# Design review: a minibinder for a Bacteroidales DUF7738 protein

The target is a DUF7738 domain-containing protein from a Bacteroidales bacterium, possibly a single domain of it.

Target sequence: MELEIKLKKGIGELTFNSSIDQAIKLLGKPTDVENIGEDIDYPTTILHYDNLGLSLFFETNETCKLTCIDIDNLETIIFEQTILGCPSRQIEELMIENKIFNETKEKEDWGEMRISFEDYSIDFYFIDDKLVSVTFGK

The site is a surface of strands and loops, where hydrophobic and aromatic side chains lie among many acidic ones. The binder is a helical protein of 70 residues.

Starting design: MSRREEIVRFFRKLARKRGRDGTAEILVDRFVERPPELPDDELEEKLYELLIELGLDGVEEAYEEFKARQ

Binder helix 2 lies across the target's strands, with Ile26 and Leu27 against target Phe57. Helix 1 faces the region around target Trp110, and helix 3 meets the stretch from target Ile36 to Ile40. All structures and binding effects here are computed predictions, not measurements.

Mutations are always in the binder. Each mutant is built on, and compared with, the current lead, the best design so far.

## 1. Gly22→Arg

After Gly22→Arg, the binder is predicted to bind tighter. The glycine, in helix 2, has no stable contact. Arginine reaches target Asp70 and Tyr125, forms a salt bridge with Glu112 and hydrogen-bonds to Ser133, while binder Glu25 also settles against Tyr125. A long cation appears to suit this acidic patch, and the mutant becomes the current lead.

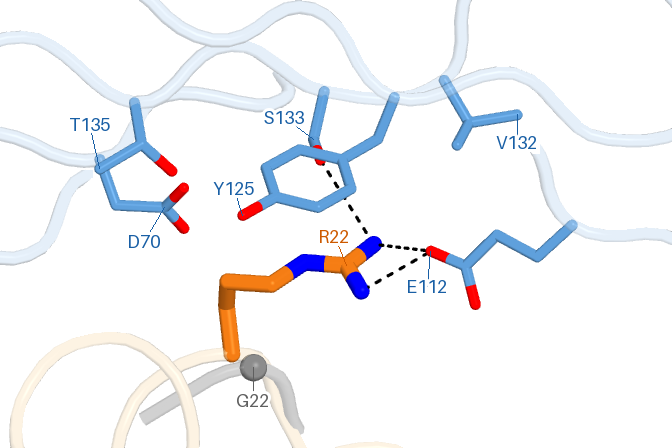
Gly22→Arg near target Asp70, Glu112, Tyr125 and Ser133, with the old side chain gray, the new one orange and target residues blue. Throughout, dashed lines are the polar contacts of just the one model drawn; the discussion ignores those that don't recur across predictions.

## 2. Lys46→Gln + Leu50→Phe

Predicted binding with Lys46→Gln + Leu50→Phe worsens sharply. Both helix 3 positions rest on target Ile40 before and after, and the phenylalanine adds Ile36 and Gly37. The ring may crowd that loop, or the lost positive charge may matter beside an acidic surface; the pair cannot separate these explanations.

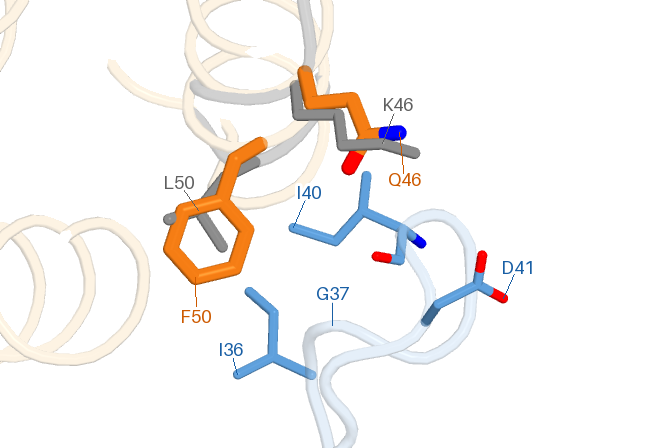
Lys46→Gln + Leu50→Phe beside target Ile36, Gly37, Ile40 and Asp41.

## 3. Arg22→Glu

The Arg22→Glu variant is predicted to associate far less readily than the current lead. The arginine pairs with target Glu112, whereas the mutant has no reliable modelled pose. Repulsion from target Asp70 and Glu112 is a plausible cause.

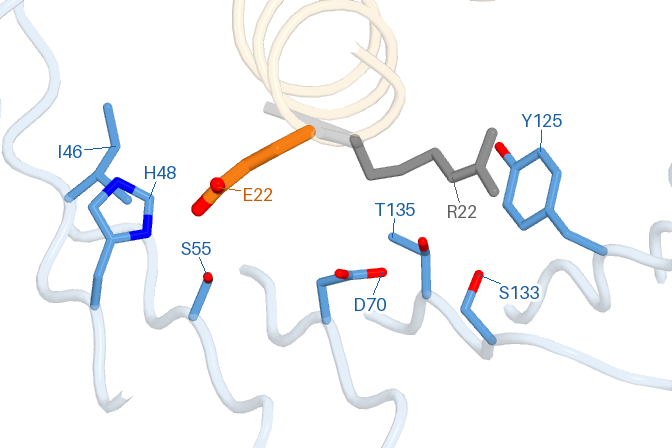
Arg22→Glu, laid onto the earlier design's pose, near target Asp70, Tyr125 and Ser133.

## 4. Glu25→Ala + Glu53→Val

Given Glu25→Ala + Glu53→Val, the binder is expected to bind much worse. Alanine gives up a salt bridge to target Arg114 and a hydrogen bond to Tyr125. In helix 3, Glu53 lies on target Ile36 and hydrogen-bonds to the Gly37 backbone, while valine only grazes Ile36 and Asp39. Binder Arg16 also leaves target Glu108. Either shortened side chain could be responsible.

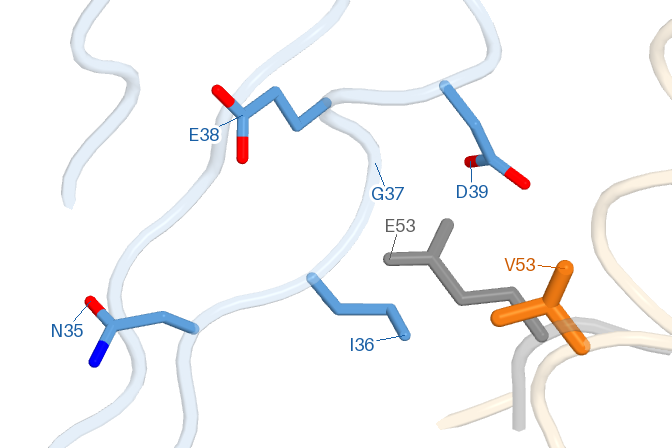
Glu53→Val beside target Ile36, Gly37 and Asp39.

## 5. Asp29→Asn + Glu53→Phe

After Asp29→Asn + Glu53→Phe, the binder is predicted to bind more loosely. Neutral asparagine cannot keep the salt bridge from helix 2 to target Arg114. Phenylalanine still covers target Ile36 but offers Gly37 no hydrogen bond, and binder Leu27 loses target Ile46. Both mutations remove a polar link, so the cost may be shared.

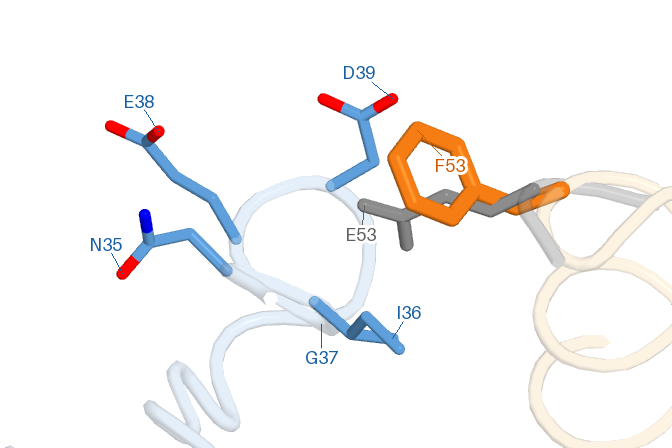
Glu53→Phe beside target Ile36, Gly37 and Asp39.

## 6. Leu27→Phe + Glu53→Asp

Modelled binding with Leu27→Phe + Glu53→Asp falls steeply. Leu27 nests among target Ile36, Thr44, Ile46 and Phe57; the larger ring leaves the last two for Gly37, Ile40 and Tyr42. The shorter acid at 53 loses the backbone hydrogen bond and sits against target Asp39, a like charge. Poorer fit and repulsion may both contribute.

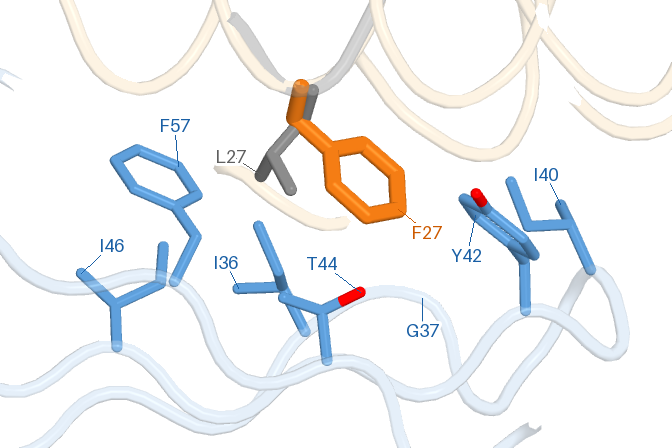
Leu27→Phe among target Ile36, Ile40, Tyr42, Thr44, Ile46 and Phe57.

## 7. Glu53→Trp

The Glu53→Trp variant is expected to associate less readily. Tryptophan lies against target Asp39, giving up both the Ile36 contact and the Gly37 hydrogen bond. Made alone, this mutation suggests that glutamate's fit along the loop is worth more than added bulk.

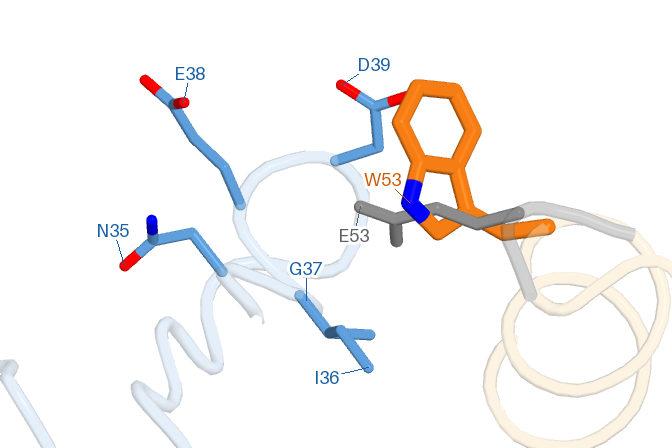
Glu53→Trp beside target Ile36, Gly37 and Asp39.

## 8. Val32→Ala + Arg34→His

Given Val32→Ala + Arg34→His, the binder is predicted to bind better. Position 32, in helix 2, has no lasting target contact in either form. Histidine keeps the arginine's contact with target Tyr42 but drops its hydrogen bond to the Asp41 backbone. The contacts do not explain the gain, and both mutations enter the current lead.

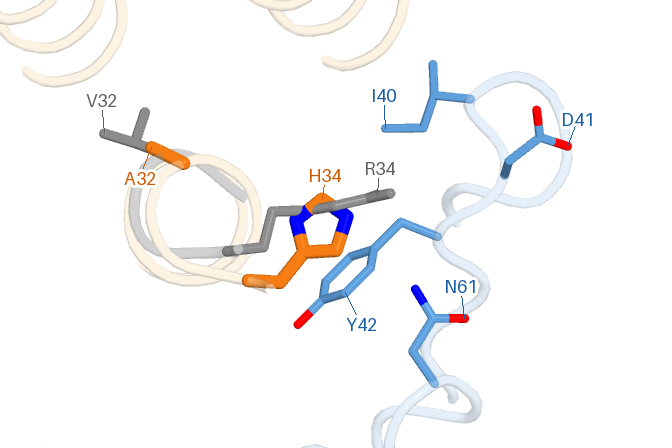
Val32→Ala + Arg34→His with target Ile40, Asp41 and Tyr42.

## 9. Arg12→Lys

After Arg12→Lys, the binder is expected to bind more weakly. In helix 1, arginine bridges to target Glu106 and lies against Arg114. Lysine keeps only the unfavorable closeness to that positive charge, and binder Asp29 loses its own bridge to Arg114. Arginine's reach and flat guanidinium group seem to matter beyond charge alone.

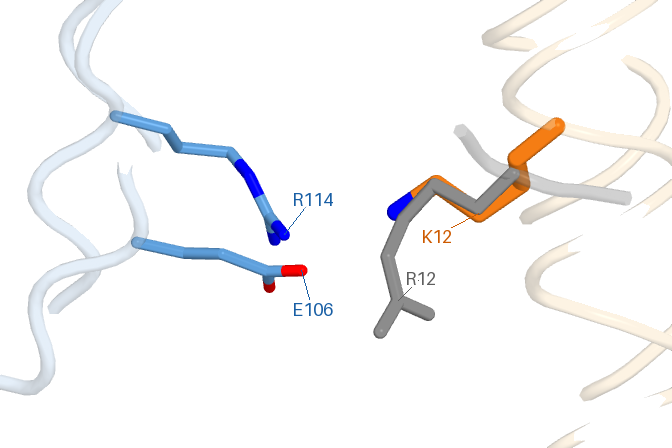
Arg12→Lys near target Glu106 and Arg114.

## 10. Arg22→Tyr

Predicted binding with Arg22→Tyr worsens. The ring lies on target Tyr125, Val132 and Ser133, but the Glu112 salt bridge and Asp70 contact disappear. Aromatic packing apparently cannot replace the positive charge, though it costs less than glutamate does.

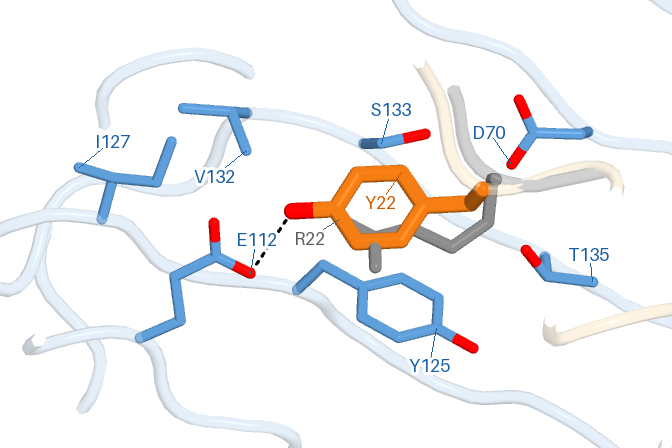
Arg22→Tyr near target Glu112, Tyr125, Val132 and Ser133.

## 11. Ile26→Ala + Lys46→Arg

The Ile26→Ala + Lys46→Arg variant is predicted to associate much less readily, and its pose is uncertain. In the current lead, Ile26 sits on target Phe57, Asp70 and Thr135, while Lys46 touches Ile40 and bridges to Asp41. Alanine could leave a central cavity, but the arginine's share is unknown.

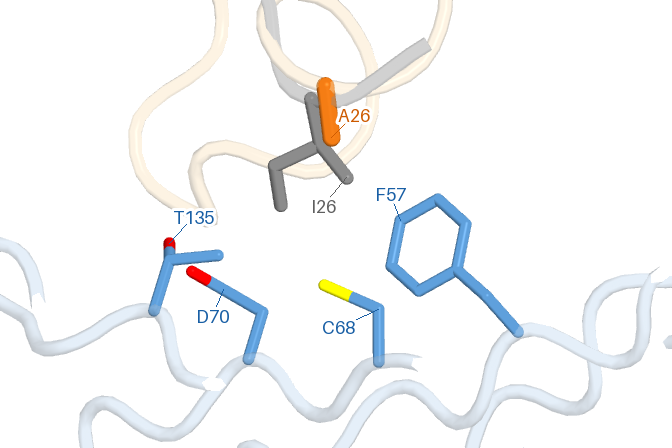
Ile26→Ala near target Phe57, Cys68, Asp70 and Thr135.

## 12. Ile26→Tyr

Given Ile26→Tyr, the binder is expected to bind far worse. Tyrosine keeps target Phe57 but leaves Asp70 and Thr135, reaching Cys68 and hydrogen-bonding to Glu59 and Thr67. Binder Leu27 also loses target Ile46. The new hydrogen bonds do not compensate, which suggests that this spot favors isoleucine's size and shape.

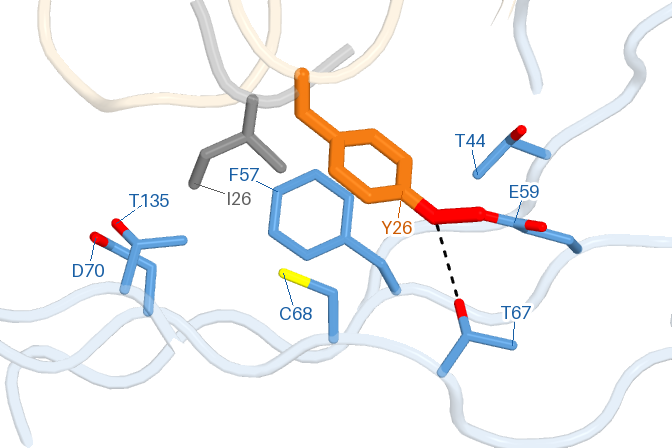
Ile26→Tyr among target Phe57, Glu59, Thr67, Cys68 and Thr135.

## 13. His34→Val + Glu53→Tyr

After His34→Val + Glu53→Tyr, the binder is predicted to hold on more loosely. Valine stays on target Tyr42 and tyrosine on Ile36, but the Gly37 hydrogen bond goes. This resembles the other aromatic replacements at 53, although valine may contribute too.

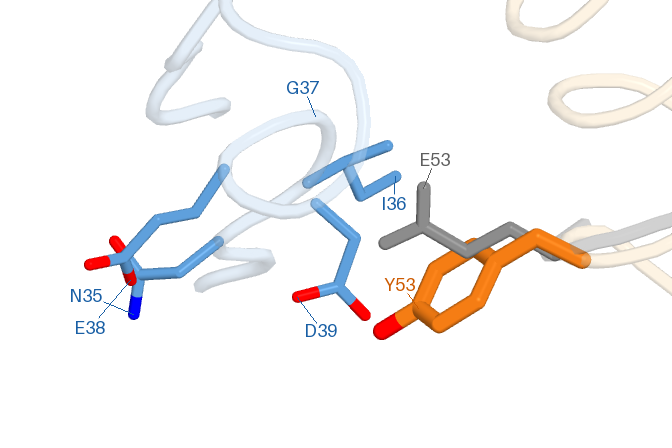
Glu53→Tyr beside target Ile36, Gly37 and Asp39.

## 14. Thr23→Ser + Pro35→Asn

Computed binding with Thr23→Ser + Pro35→Asn improves. Serine keeps the threonine's contact with target Phe57, and asparagine, in the loop after helix 2, just brushes Tyr42 where proline has no stable contact. Elsewhere, binder Arg20 gains target His48 and salt bridges to Asp32 and Asp50, while binder Lys17 leaves target Trp110. The benefit may come indirectly through Arg20, and neither mutation can be credited alone. Both join the current lead.

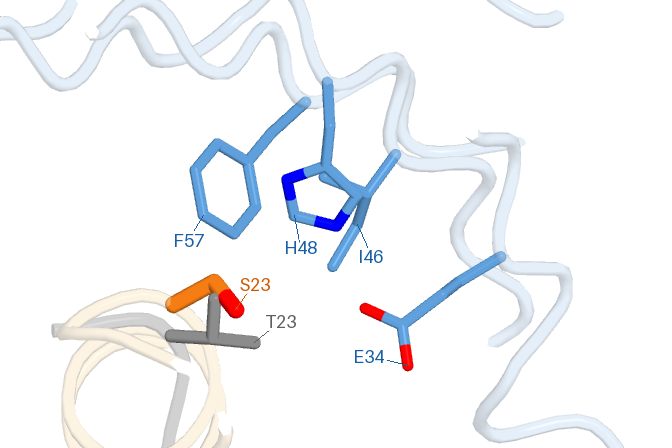
Thr23→Ser near target Glu34, Ile46, His48 and Phe57.

## 15. Lys46→Glu + Glu53→Gln

The Lys46→Glu + Glu53→Gln variant is expected to associate less readily. Position 46 stays on target Ile40 with its charge reversed. Glutamine keeps the Gly37 hydrogen bond but trades Ile36 for Asp39, and binder His34 loses its hydrogen bond to target Tyr42. Keeping the backbone bond is not enough here, perhaps because the new acid faces an acidic loop.

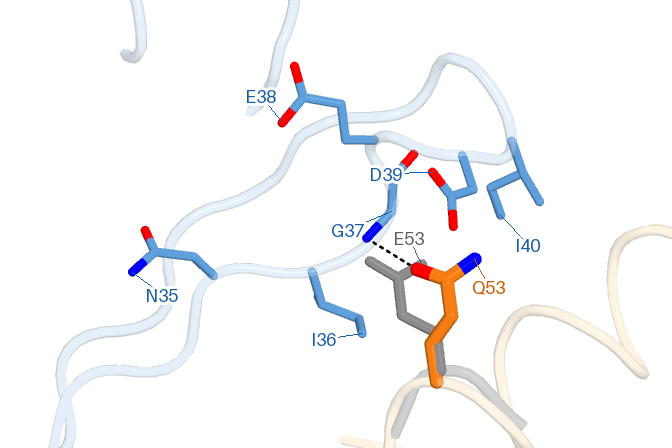
Glu53→Gln beside target Ile36, Gly37, Asp39 and Ile40.

## 16. Arg22→Asp + Glu49→Leu

Given Arg22→Asp + Glu49→Leu, the binder is predicted to bind much worse. Aspartate still hydrogen-bonds to target Ser133, but loses Glu112 and Tyr125 and brings a like charge near Asp70. Position 49, in helix 3, only skims target Ile40 in either form. The result fits the earlier charge reversal at 22, though leucine is not tested alone.

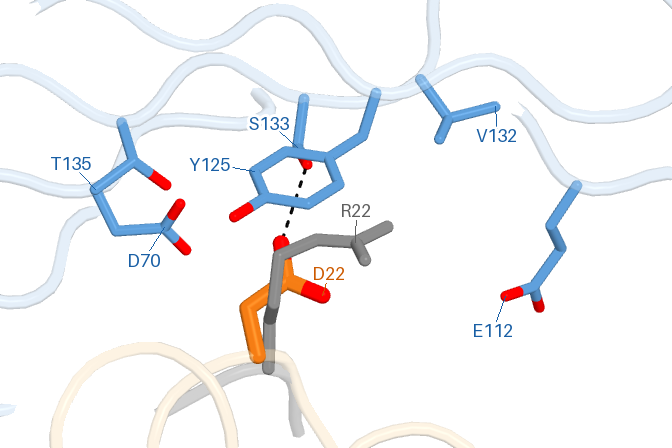
Arg22→Asp near target Asp70, Glu112, Tyr125 and Ser133.

## 17. Leu54→Phe

After Leu54→Phe, the binder is expected to bind about as before. Either side chain rests on target Ile36 from helix 3, while helix 1 exchanges some charged partners. There appears to be room for a ring but no clear reward, so the current lead keeps leucine.

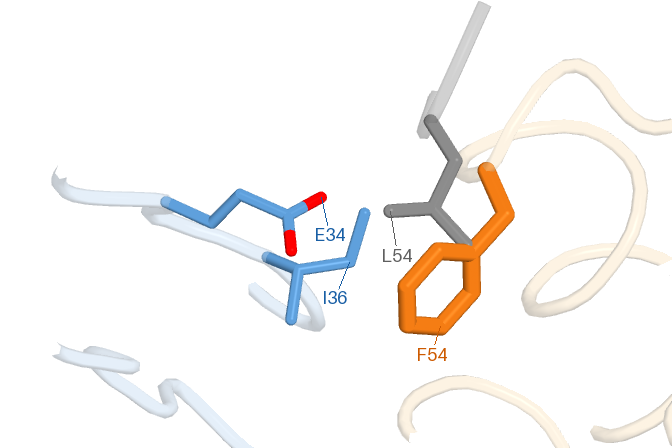
Leu54→Phe beside target Glu34 and Ile36.

## 18. Glu25→Asp

Predicted binding with Glu25→Asp worsens greatly. In the current lead, Glu25 merely lies near target Glu112, a like charge, and aspartate makes no stable contact. The local contacts do not explain the loss. Aspartate's lower helix propensity may play a part, and binder Arg20 does lose target His48 and Asp50.

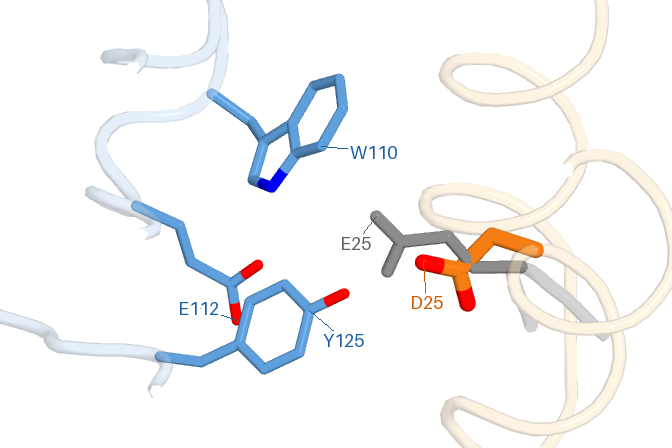
Glu25→Asp near target Trp110, Glu112 and Tyr125.

## 19. Arg16→Ala

The Arg16→Ala variant is predicted to associate far less readily. Alanine touches target Trp110 but cannot replace the salt bridge from helix 1 to Glu112, and binder Arg20 loses its bridge to target Asp50. Target Glu112 seems best served by Arg16 and Arg22 together.

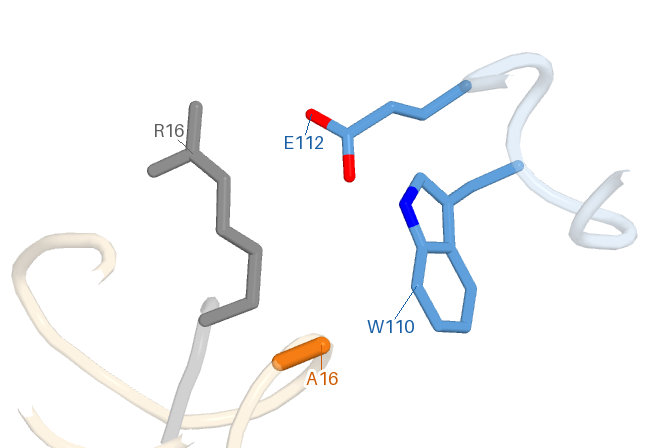
Arg16→Ala near target Trp110 and Glu112.

## The resulting design

The best design is mutant 14, carrying Gly22→Arg + Thr23→Ser + Val32→Ala + Arg34→His + Pro35→Asn. It is predicted to bind far better than the start, with a confidently modelled interface.

Final design: MSRREEIVRFFRKLARKRGRDRSAEILVDRFAEHNPELPDDELEEKLYELLIELGLDGVEEAYEEFKARQ

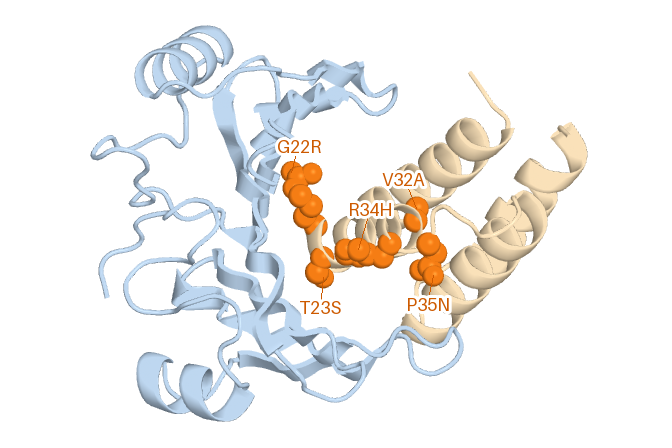
The whole final complex, with the target pale blue, the binder pale orange and side chains that differ from the start as orange spheres.

## What this target wants

The predictions favor a closely fitted aliphatic center, with binder Ile26 and Leu27 on the target surface around Phe57. Binder Phe31, Leu50 and Leu54 extend that packing over target Ile36, Ile40 and Tyr42. Mutants with rings at 26, 27 or 50 fare much worse, though only 26 is tested alone; position 54 tolerates one.

Around this center, they favor arginines reaching the target's acids: binder Arg16 and Arg22 to Glu112, and Arg12 to Glu106 and Glu108. Binder Arg20 and Arg30 make further salt bridges but are never mutated. Acids at 22 are best avoided, and even lysine falls short at 12.

More positive charge everywhere is not the lesson, however. The predictions favor keeping binder Glu25, and Glu53 with its hold on target Ile36 and the Gly37 backbone. Keeping binder Asp29 opposite target Arg114 and Lys46 on target Ile40 also looks prudent, on the weaker evidence of paired mutations. Binder Ser23 with Asn35, and Ala32 with His34, are favored as pairs whose individual contributions remain unknown.